User: Which surface of the target does this binder cover? The target is a HEAT repeat-containing protein from Actinomycetes, possibly just one domain of it, and the binder is a nanobody.

Target sequence: MTPEERDLVMDLAVGLGEGPTRTLDEVLAHFGESDGEALALRLLRDAMERQDADDVEMALILHAAADASAEEFLEPLIELFPADWHREYEDIVWMLGRLRSPRTVPTLALATRWVPEYLDWDENRALAVKAIWALGAIPGPEAQEALEGLRDNENEIIRENAVKQLTRRGEL

Starting nanobody: EVQLQASGGGLVQAGGSLRLSCAASRSLENLRMLGWYRQAPGKQRELVASIYFMDLTDYPDSVKGRFAISRDNAENTVYLQMNSLKPEDTAVYYCNTEVSPDIDFWGQGTQVTVSS

Computed backbone of the complex, before any changes:
């Protein structure tokens, strides 16, 4: 992306106490696009090819603004998650959970075990907790088995959150 | 895109309780995070309660055990129950929703004043 294109995508983002400065439709018009989800996917794949962490962040902003949920995001997000050149792990976990696909379970399970270096300080294990809650949203036996496996985890925070998700799933 | 309207503020004695409401113009079900923030005079705005995806809640230590965030999806409304109020809880309270990372919308604030 050009600096001007990044600025346009950033106009979808807001700071504390401020409203957005542009609508999604205005940003799409500037790119010559009418489909925000398709644009987000194209920009994400392009950023991944170049291993450009800043452009990945911009593509994920656009993904969220477009309320993207297309199955085509499964493969790129699964591929992106374990890569070591970006810092979007918690946001990817959120996006994978929204897809509600059993195909995300191996990646979400990895997120419950792995601590990226820049999150090494986090004794509350926010990435793992978010991954457990994403697993809780996914139907089927794959997510159930992953959560059940976490009941014996040595970390109390992980055990407690896995139990919460298993309890909620039994009530659904 | 999302319009938020916070209400329910007022004057309350220390030790009292108050319930804030935040009505949203759109459904709350698929948002990344819903939150309550407060800002006292001369201080920075601080988060006091959040609901993350699938109802994961979080609170800072200063209010944990005293404040509770909840939502009513049928009414598109977020609540903040504030119990055991202290004079230091006096602030303007704001509701917020994060549609996505770095994309969020703010409501107008509601004043809460706790007298000793």
């Amino acid at each position: 992306m050009t600096p001007e294109e990044r600025d346009l995508v950033m106009d979808l983002a807001v700071g504390l106490g401020e409203g957005p400065t542009r609508t999604l439709d205005e940003v799409l018009a500037h790119f010559g696009e009418s489909d925000g989800e398709a644009l987000a996917l194209r920009l994400l794949r392009d950023a991944m090819e170049r291993q450009d962490a800043d452009d990945v962040e911009m593509a994920l902003i656009l993904h969220a603004a477009a309320d993207a949920s297309a199955e085509e995001f499964l493969e790129p997000l699964i591929e992106l998650f374990p890569a070591d050149w970006h810092r979007e792990y918690e946001d990817i976990v959120w996006m994978l959970g929204r897809l509600r696909s059993p195909r995300t379970v191996p990646t979400l399970a990895l997120a419950t075990r792995w601590v990226p270096e820049y999150l090494d300080w986090d004794e509350n294990r926010a990435l793992a907790v978010k991954a457990i809650w994403a697993l809780g949203a996914i139907p089927g036996p794959e997510a159930q088995e992953a959560l059940e496996g976490l009941r014996d985890n040595e970390n109390e925070i992980i055990r407690e959150n896995a139990v919460k998700q298993l309890t909620r799933r039994g009530e659904l | 895109e999302v319009q938020l309207q916070a209400s329910g503020g007022g004057l309350v004695q220390a030790g009292g309780s108050l319930r804030l409401s935040c009505a949203a113009s759109r459904s709350l079900e698929n948002l990344r995070m819903l939150g309550w923030y407060r800002q006292a005079p001369g201080k920075q705005r601080e988060l006091v309660a959040s609901i993350y995806f699938m109802d994961l809640t979080d609170y800072p230590d200063s209010v944990k055990g005293r404040f509770a965030i909840s939502r009513d999806n049928a009414e598109n409304t977020v609540y903040l129950q504030m119990n055991s109020l202290k004079p230091e809880d006096t602030a303007v309270y704001y509701c917020n929703t994060e549609v996505s990372p770095d994309i969020d919308f703010w409501g107008q604030g509601t004043q809460v004043t706790v007298s000793s």

Advisor: It covers a mostly helical face, running from a loop around V14, past the nonpolar I61, A64 and A65, to W94 and W133. Charged residues, including E57, D91 and K130, dot this surface. Numbering is sequential along each chain, with no antibody scheme. The structures and binding changes described here are all computed, not measured.

User: What happens if the first step combines the binder swaps L56E and I103L?

Advisor: The pair is predicted to impair binding. L56 in CDR2 lies against the target's V129 and W133, and I103 in CDR3 against L12, A13, I61 and A65. The variant has no reliable placement. Charge on a nonpolar patch could be responsible, as could leucine's different branching.

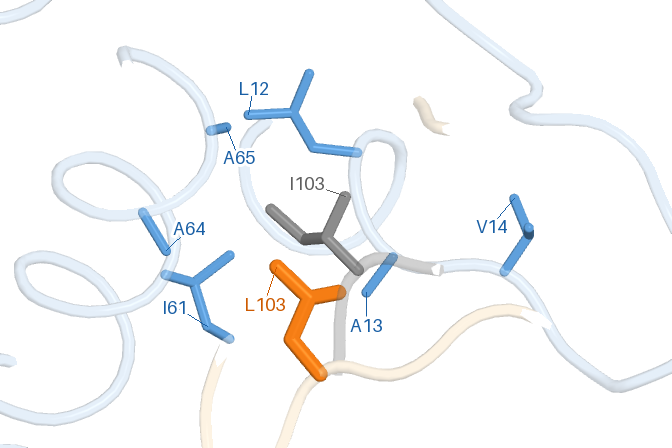
I103L beside target L12, A13, I61 and A65, with the old side chain gray, the new one orange and target residues blue. Only one of the repeated predictions is pictured each time, with dashes for its possible hydrogen bonds; the text goes by what most predictions agree on, which may be fewer bonds.

User: And Y52D with D104E?

Advisor: The calculation disfavors them. Y52 in CDR2 rests on the target's W94 and K130, while D104 in CDR3 meets V14. The new binding arrangement is uncertain, but aspartate removes a broad ring and brings charge near the target's E90, a plausible cost.

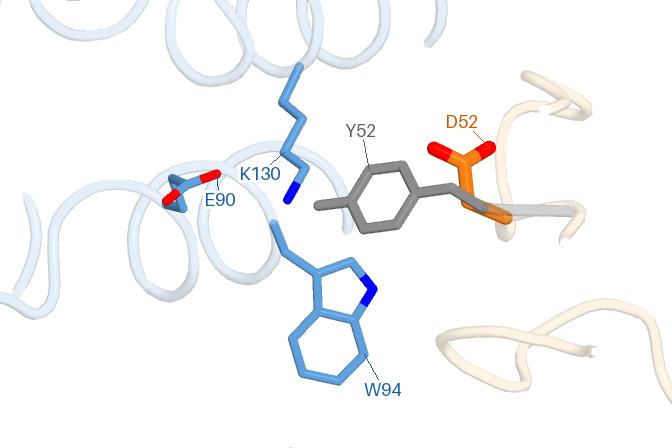
Y52D, laid onto the earlier design's pose, near target E90, W94 and K130.

User: What about F53I alone?

Advisor: It is predicted to impair binding. This CDR2 phenylalanine spreads across the target's W94, G97, R98 and A137. Although the variant cannot be positioned with confidence, the result suggests that a branched hydrophobic chain is a poor substitute for the flat ring.

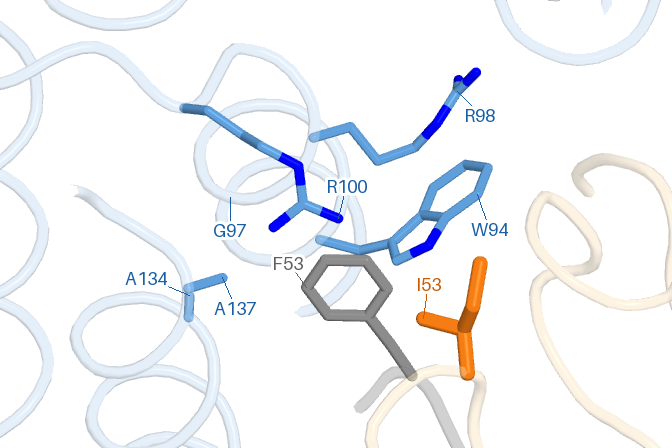
F53I, overlaid on the earlier pose, among target W94, G97, R98 and A137.

User: How do Y52W and L56F fare?

Advisor: Together they are disfavored by the calculation. Both enlarge side chains that already meet the target, Y52 at W94 and K130, and L56 at V129 and W133. Crowding is possible, though no dependable model of the complex shows it.

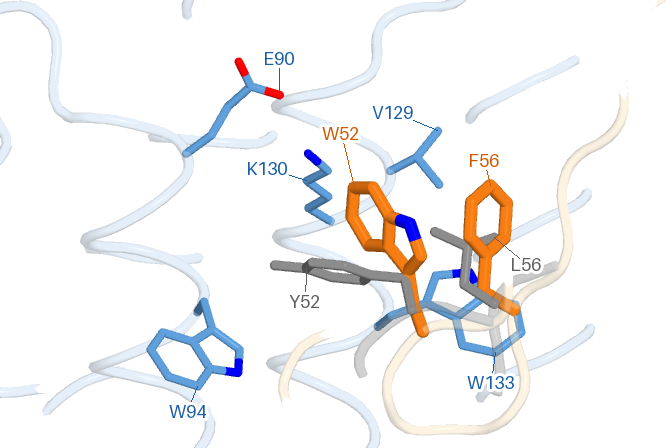
Y52W and L56F, placed on the earlier pose, by target W94, V129, K130 and W133.

User: What does R32D with L56T do?

Advisor: Binding is predicted to be impaired. R32 in CDR1 forms a salt bridge with the target's D91 and lies against W94, despite the like charge of K130 nearby. Aspartate could repel D91, and threonine offers V129 and W133 less nonpolar surface. With the placement unresolved, both remain inferences.

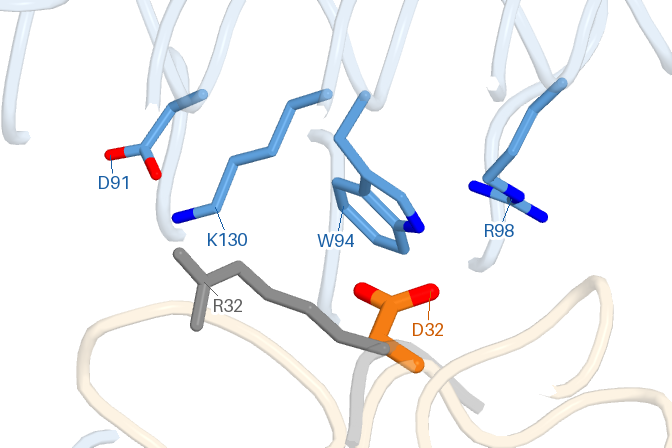
R32D, superimposed on the earlier pose, near target D91, W94 and K130.

User: How about E29D and D102R?

Advisor: This pair is predicted to improve binding. D102 in CDR3 makes a backbone hydrogen bond with the target's V14 but sits near the like-charged E57. Arginine instead forms salt bridges with E57, E88 and D91 and leans on I61. Position 29 in CDR1 has no lasting contact either way, so the charge reversal is the likelier cause, though it isn't isolated. Both swaps enter the running best.

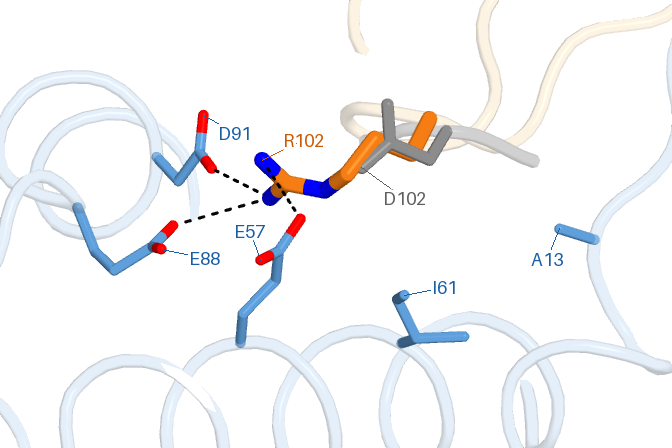
D102R with target E57, I61, E88 and D91.

User: On that running best, what does R32Q do?

Advisor: The calculation strongly disfavors it. Glutamine is neutral and shorter, so it cannot keep the salt bridge to the target's D91 and may cover less of W94. The resulting orientation is uncertain, but this single swap points to a major role for R32.

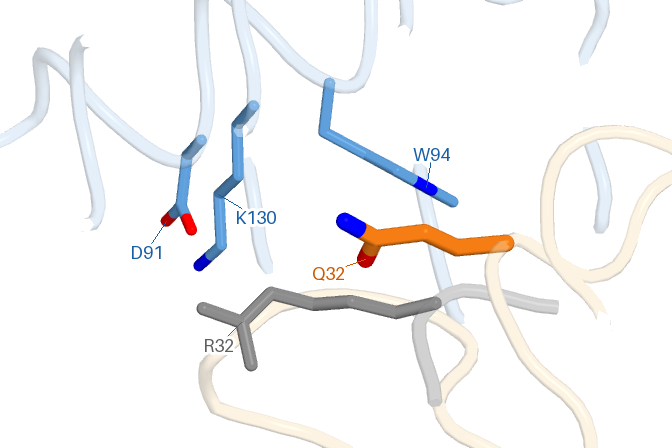
R32Q beside target D91, W94 and K130.

User: And V99L?

Advisor: Predicted binding is essentially unchanged. In CDR3, valine grazes the target's W94, whereas leucine rests on A64. The binder's R26 gains contacts with A64 and D67, N30 trades a hydrogen bond to R100 for one to D67, and S100 leaves W94. These shifts may cancel, and the swap is not kept at this step.

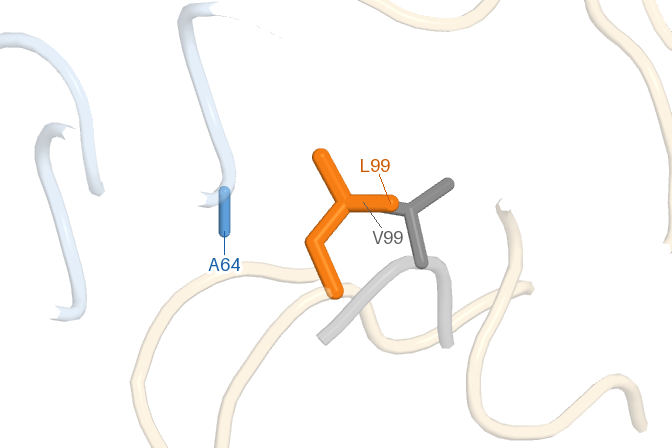
V99L next to target A64.

User: What comes of P101R?

Advisor: It is favored by the calculation and joins the running best. The CDR3 proline lies against the target's D91 and W94, while arginine makes salt bridges with E57 and E88. Elsewhere, the binder's R45 gains L16 and V99 gains A64, while N30 loses R100 and S100 loses W94. The acidic cluster seems to welcome more positive charge.

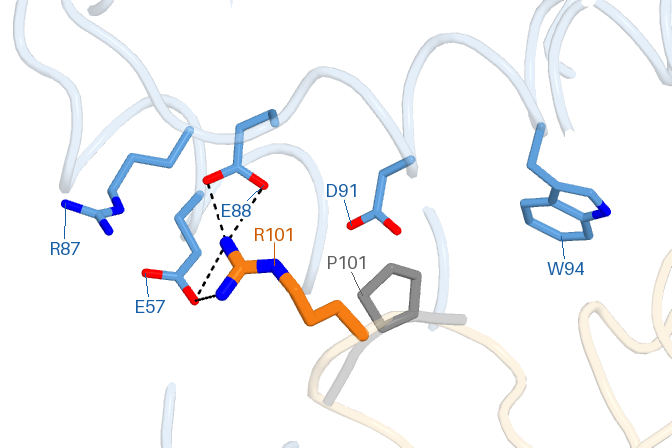
P101R among target E57, E88, D91 and W94.

User: What about V99L together with D104Q?

Advisor: The combination is predicted to improve binding, and both swaps are carried forward. The contacts don't explain why. Position 99 goes from resting on the target's A64 to skimming A64 and W94, position 104 only brushes V14 before and after, and the binder's R45 loses L16. Shedding negative charge near an acidic target may help.

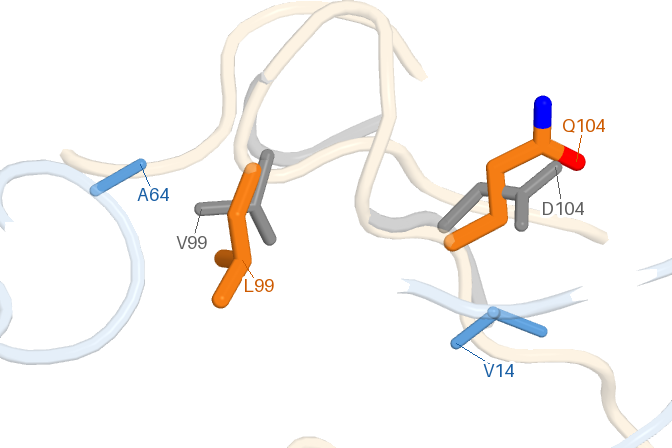
V99L and D104Q with target V14 and A64.

User: How does R32K with Y52S turn out?

Advisor: It is predicted to impair binding greatly. Lysine keeps the salt bridge to the target's D91 and the contact with W94, but serine gives up tyrosine's hold on W94 and K130. The binder's F53 picks up A134. The missing ring is the visible loss, although lysine may contribute too.

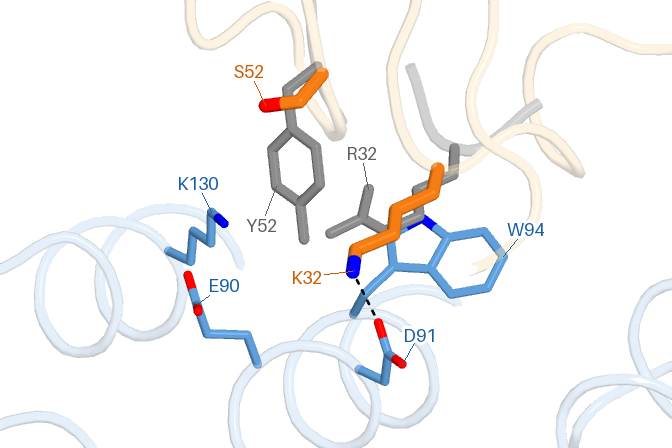
R32K and Y52S near target D91, W94 and K130.

User: And R32I?

Advisor: This swap is heavily disfavored by the calculation. Isoleucine could in principle suit the target's W94, but it cannot pair with D91, and no trustworthy arrangement emerges. Nonpolar bulk apparently cannot replace arginine's reach and charge.

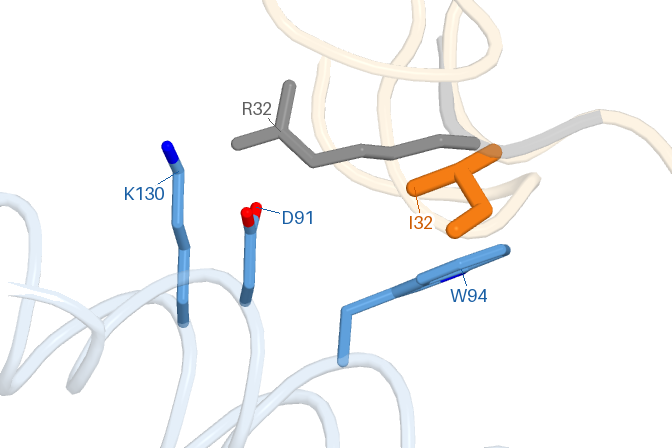
R32I, laid over the earlier pose, by target D91, W94 and K130.

User: What is the effect of Q104E?

Advisor: Predicted binding is impaired. Glutamine brushes the target's V14, and glutamate lightly touches V14, G15 and L16, while the binder's F53 gains A134. These contacts reveal no cause. Since the two side chains are nearly the same shape, negative charge is the likely liability, which fits the earlier gain when D104 was replaced.

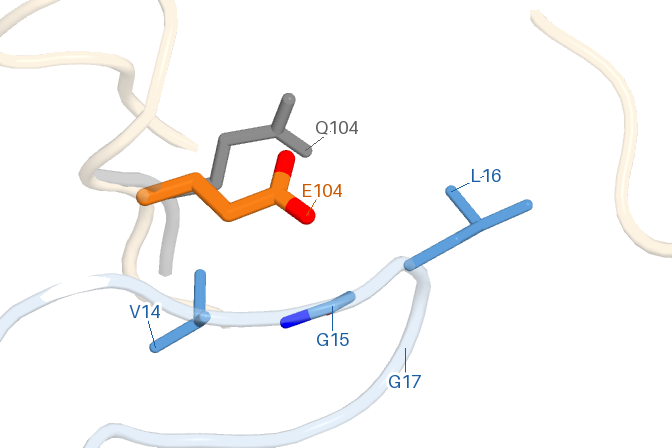
Q104E alongside target V14, G15 and L16.

User: What happens with F53Y and D55G?

Advisor: The calculation disfavors the pair. Tyrosine stays against the target's W94, G97 and R98 and hydrogen-bonds to the G97 backbone, but loses A137. Position 55 in CDR2 only skims W133 either way, and the binder's D29 gains a salt bridge to R100. The hydroxyl may displace the ring, or glycine may loosen the loop.

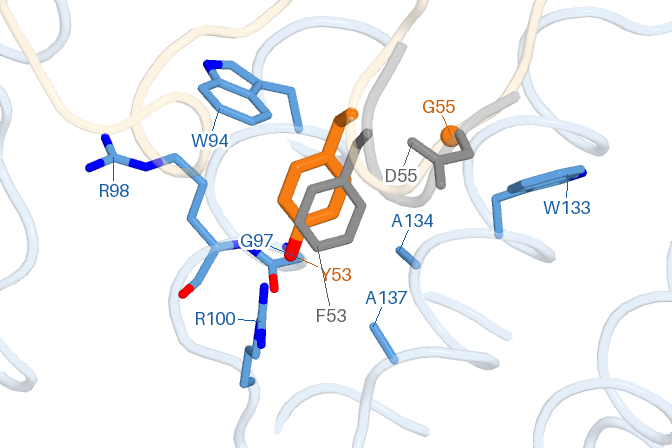
F53Y and D55G near target W94, G97, R98, W133 and A137.

User: And R32K with L56F?

Advisor: A large impairment of binding is predicted. Lysine still meets the target's D91 and W94, and phenylalanine still meets V129 and W133. The binder's F53 and M54 both lose A137, while F53 gains A134, D55 pairs with R168, and R102 reaches M10. The larger ring may shift CDR2, or lysine may lack the fit of arginine's flat tip. Neither swap is tested alone.

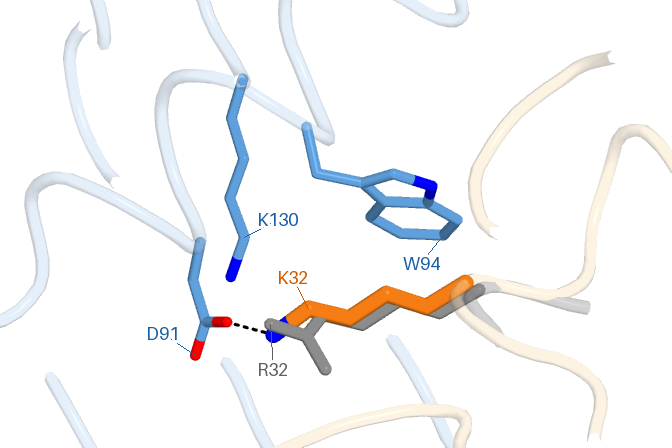
R32K with target D91, W94 and K130.

User: What about N30L with L56S?

Advisor: They are strongly disfavored by the calculation. Leucine cannot make the side-chain hydrogen bond available to N30, a CDR1 residue bonded to the target's R98, and serine offers little to V129 and W133. The complex is too uncertain to show which matters more.

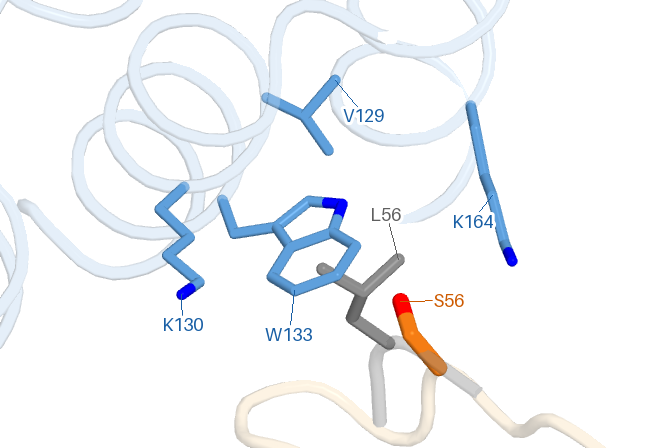
L56S near target V129 and W133.

User: Which design is best overall?

Advisor: The one carrying E29D, V99L, P101R, D102R and D104Q. It is predicted to bind far better than the start, with moderate confidence in the modelled interface.

Final nanobody: EVQLQASGGGLVQAGGSLRLSCAASRSLDNLRMLGWYRQAPGKQRELVASIYFMDLTDYPDSVKGRFAISRDNAENTVYLQMNSLKPEDTAVYYCNTELSRRIQFWGQGTQVTVSS

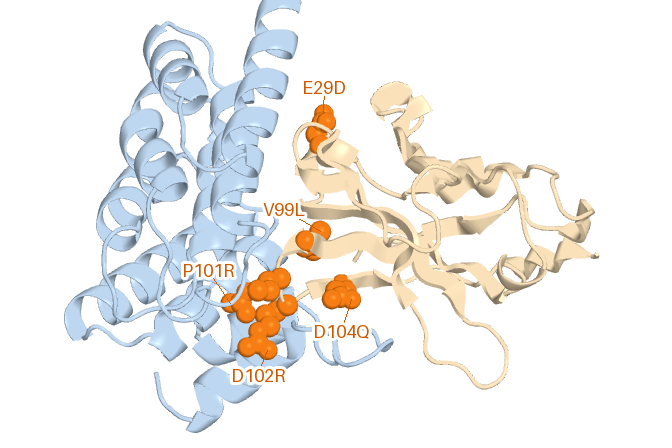
The final complex, with the target pale blue, the binder pale orange and side chains that differ from the start as orange spheres.

User: So what does this target want from a binder?

Advisor: The predictions favor positive charge facing its acidic cluster. In the final model, the binder's R101 pairs with E57, E88 and D91, R102 with E57, and R32 with D91 while lying against W94.

They also favor keeping the fitted nonpolar contacts: the binder's Y52 and F53 rings around W94, M54 at A137 and R168, L56 on V129 and W133, and I103 on I61, A64 and A65. The evidence is firmest for F53, since 52, 56 and 103 change only in paired swaps and M54 is never varied. At the edge, the binder's R26 pairs with D67 and N30 bonds to R98.

The predictions argue against acids at binder positions 102 and 104, where arginine and neutral glutamine fare better. They also argue against uncharged residues at 32, losing the ring at 53 and, less certainly, resizing 52 or 56.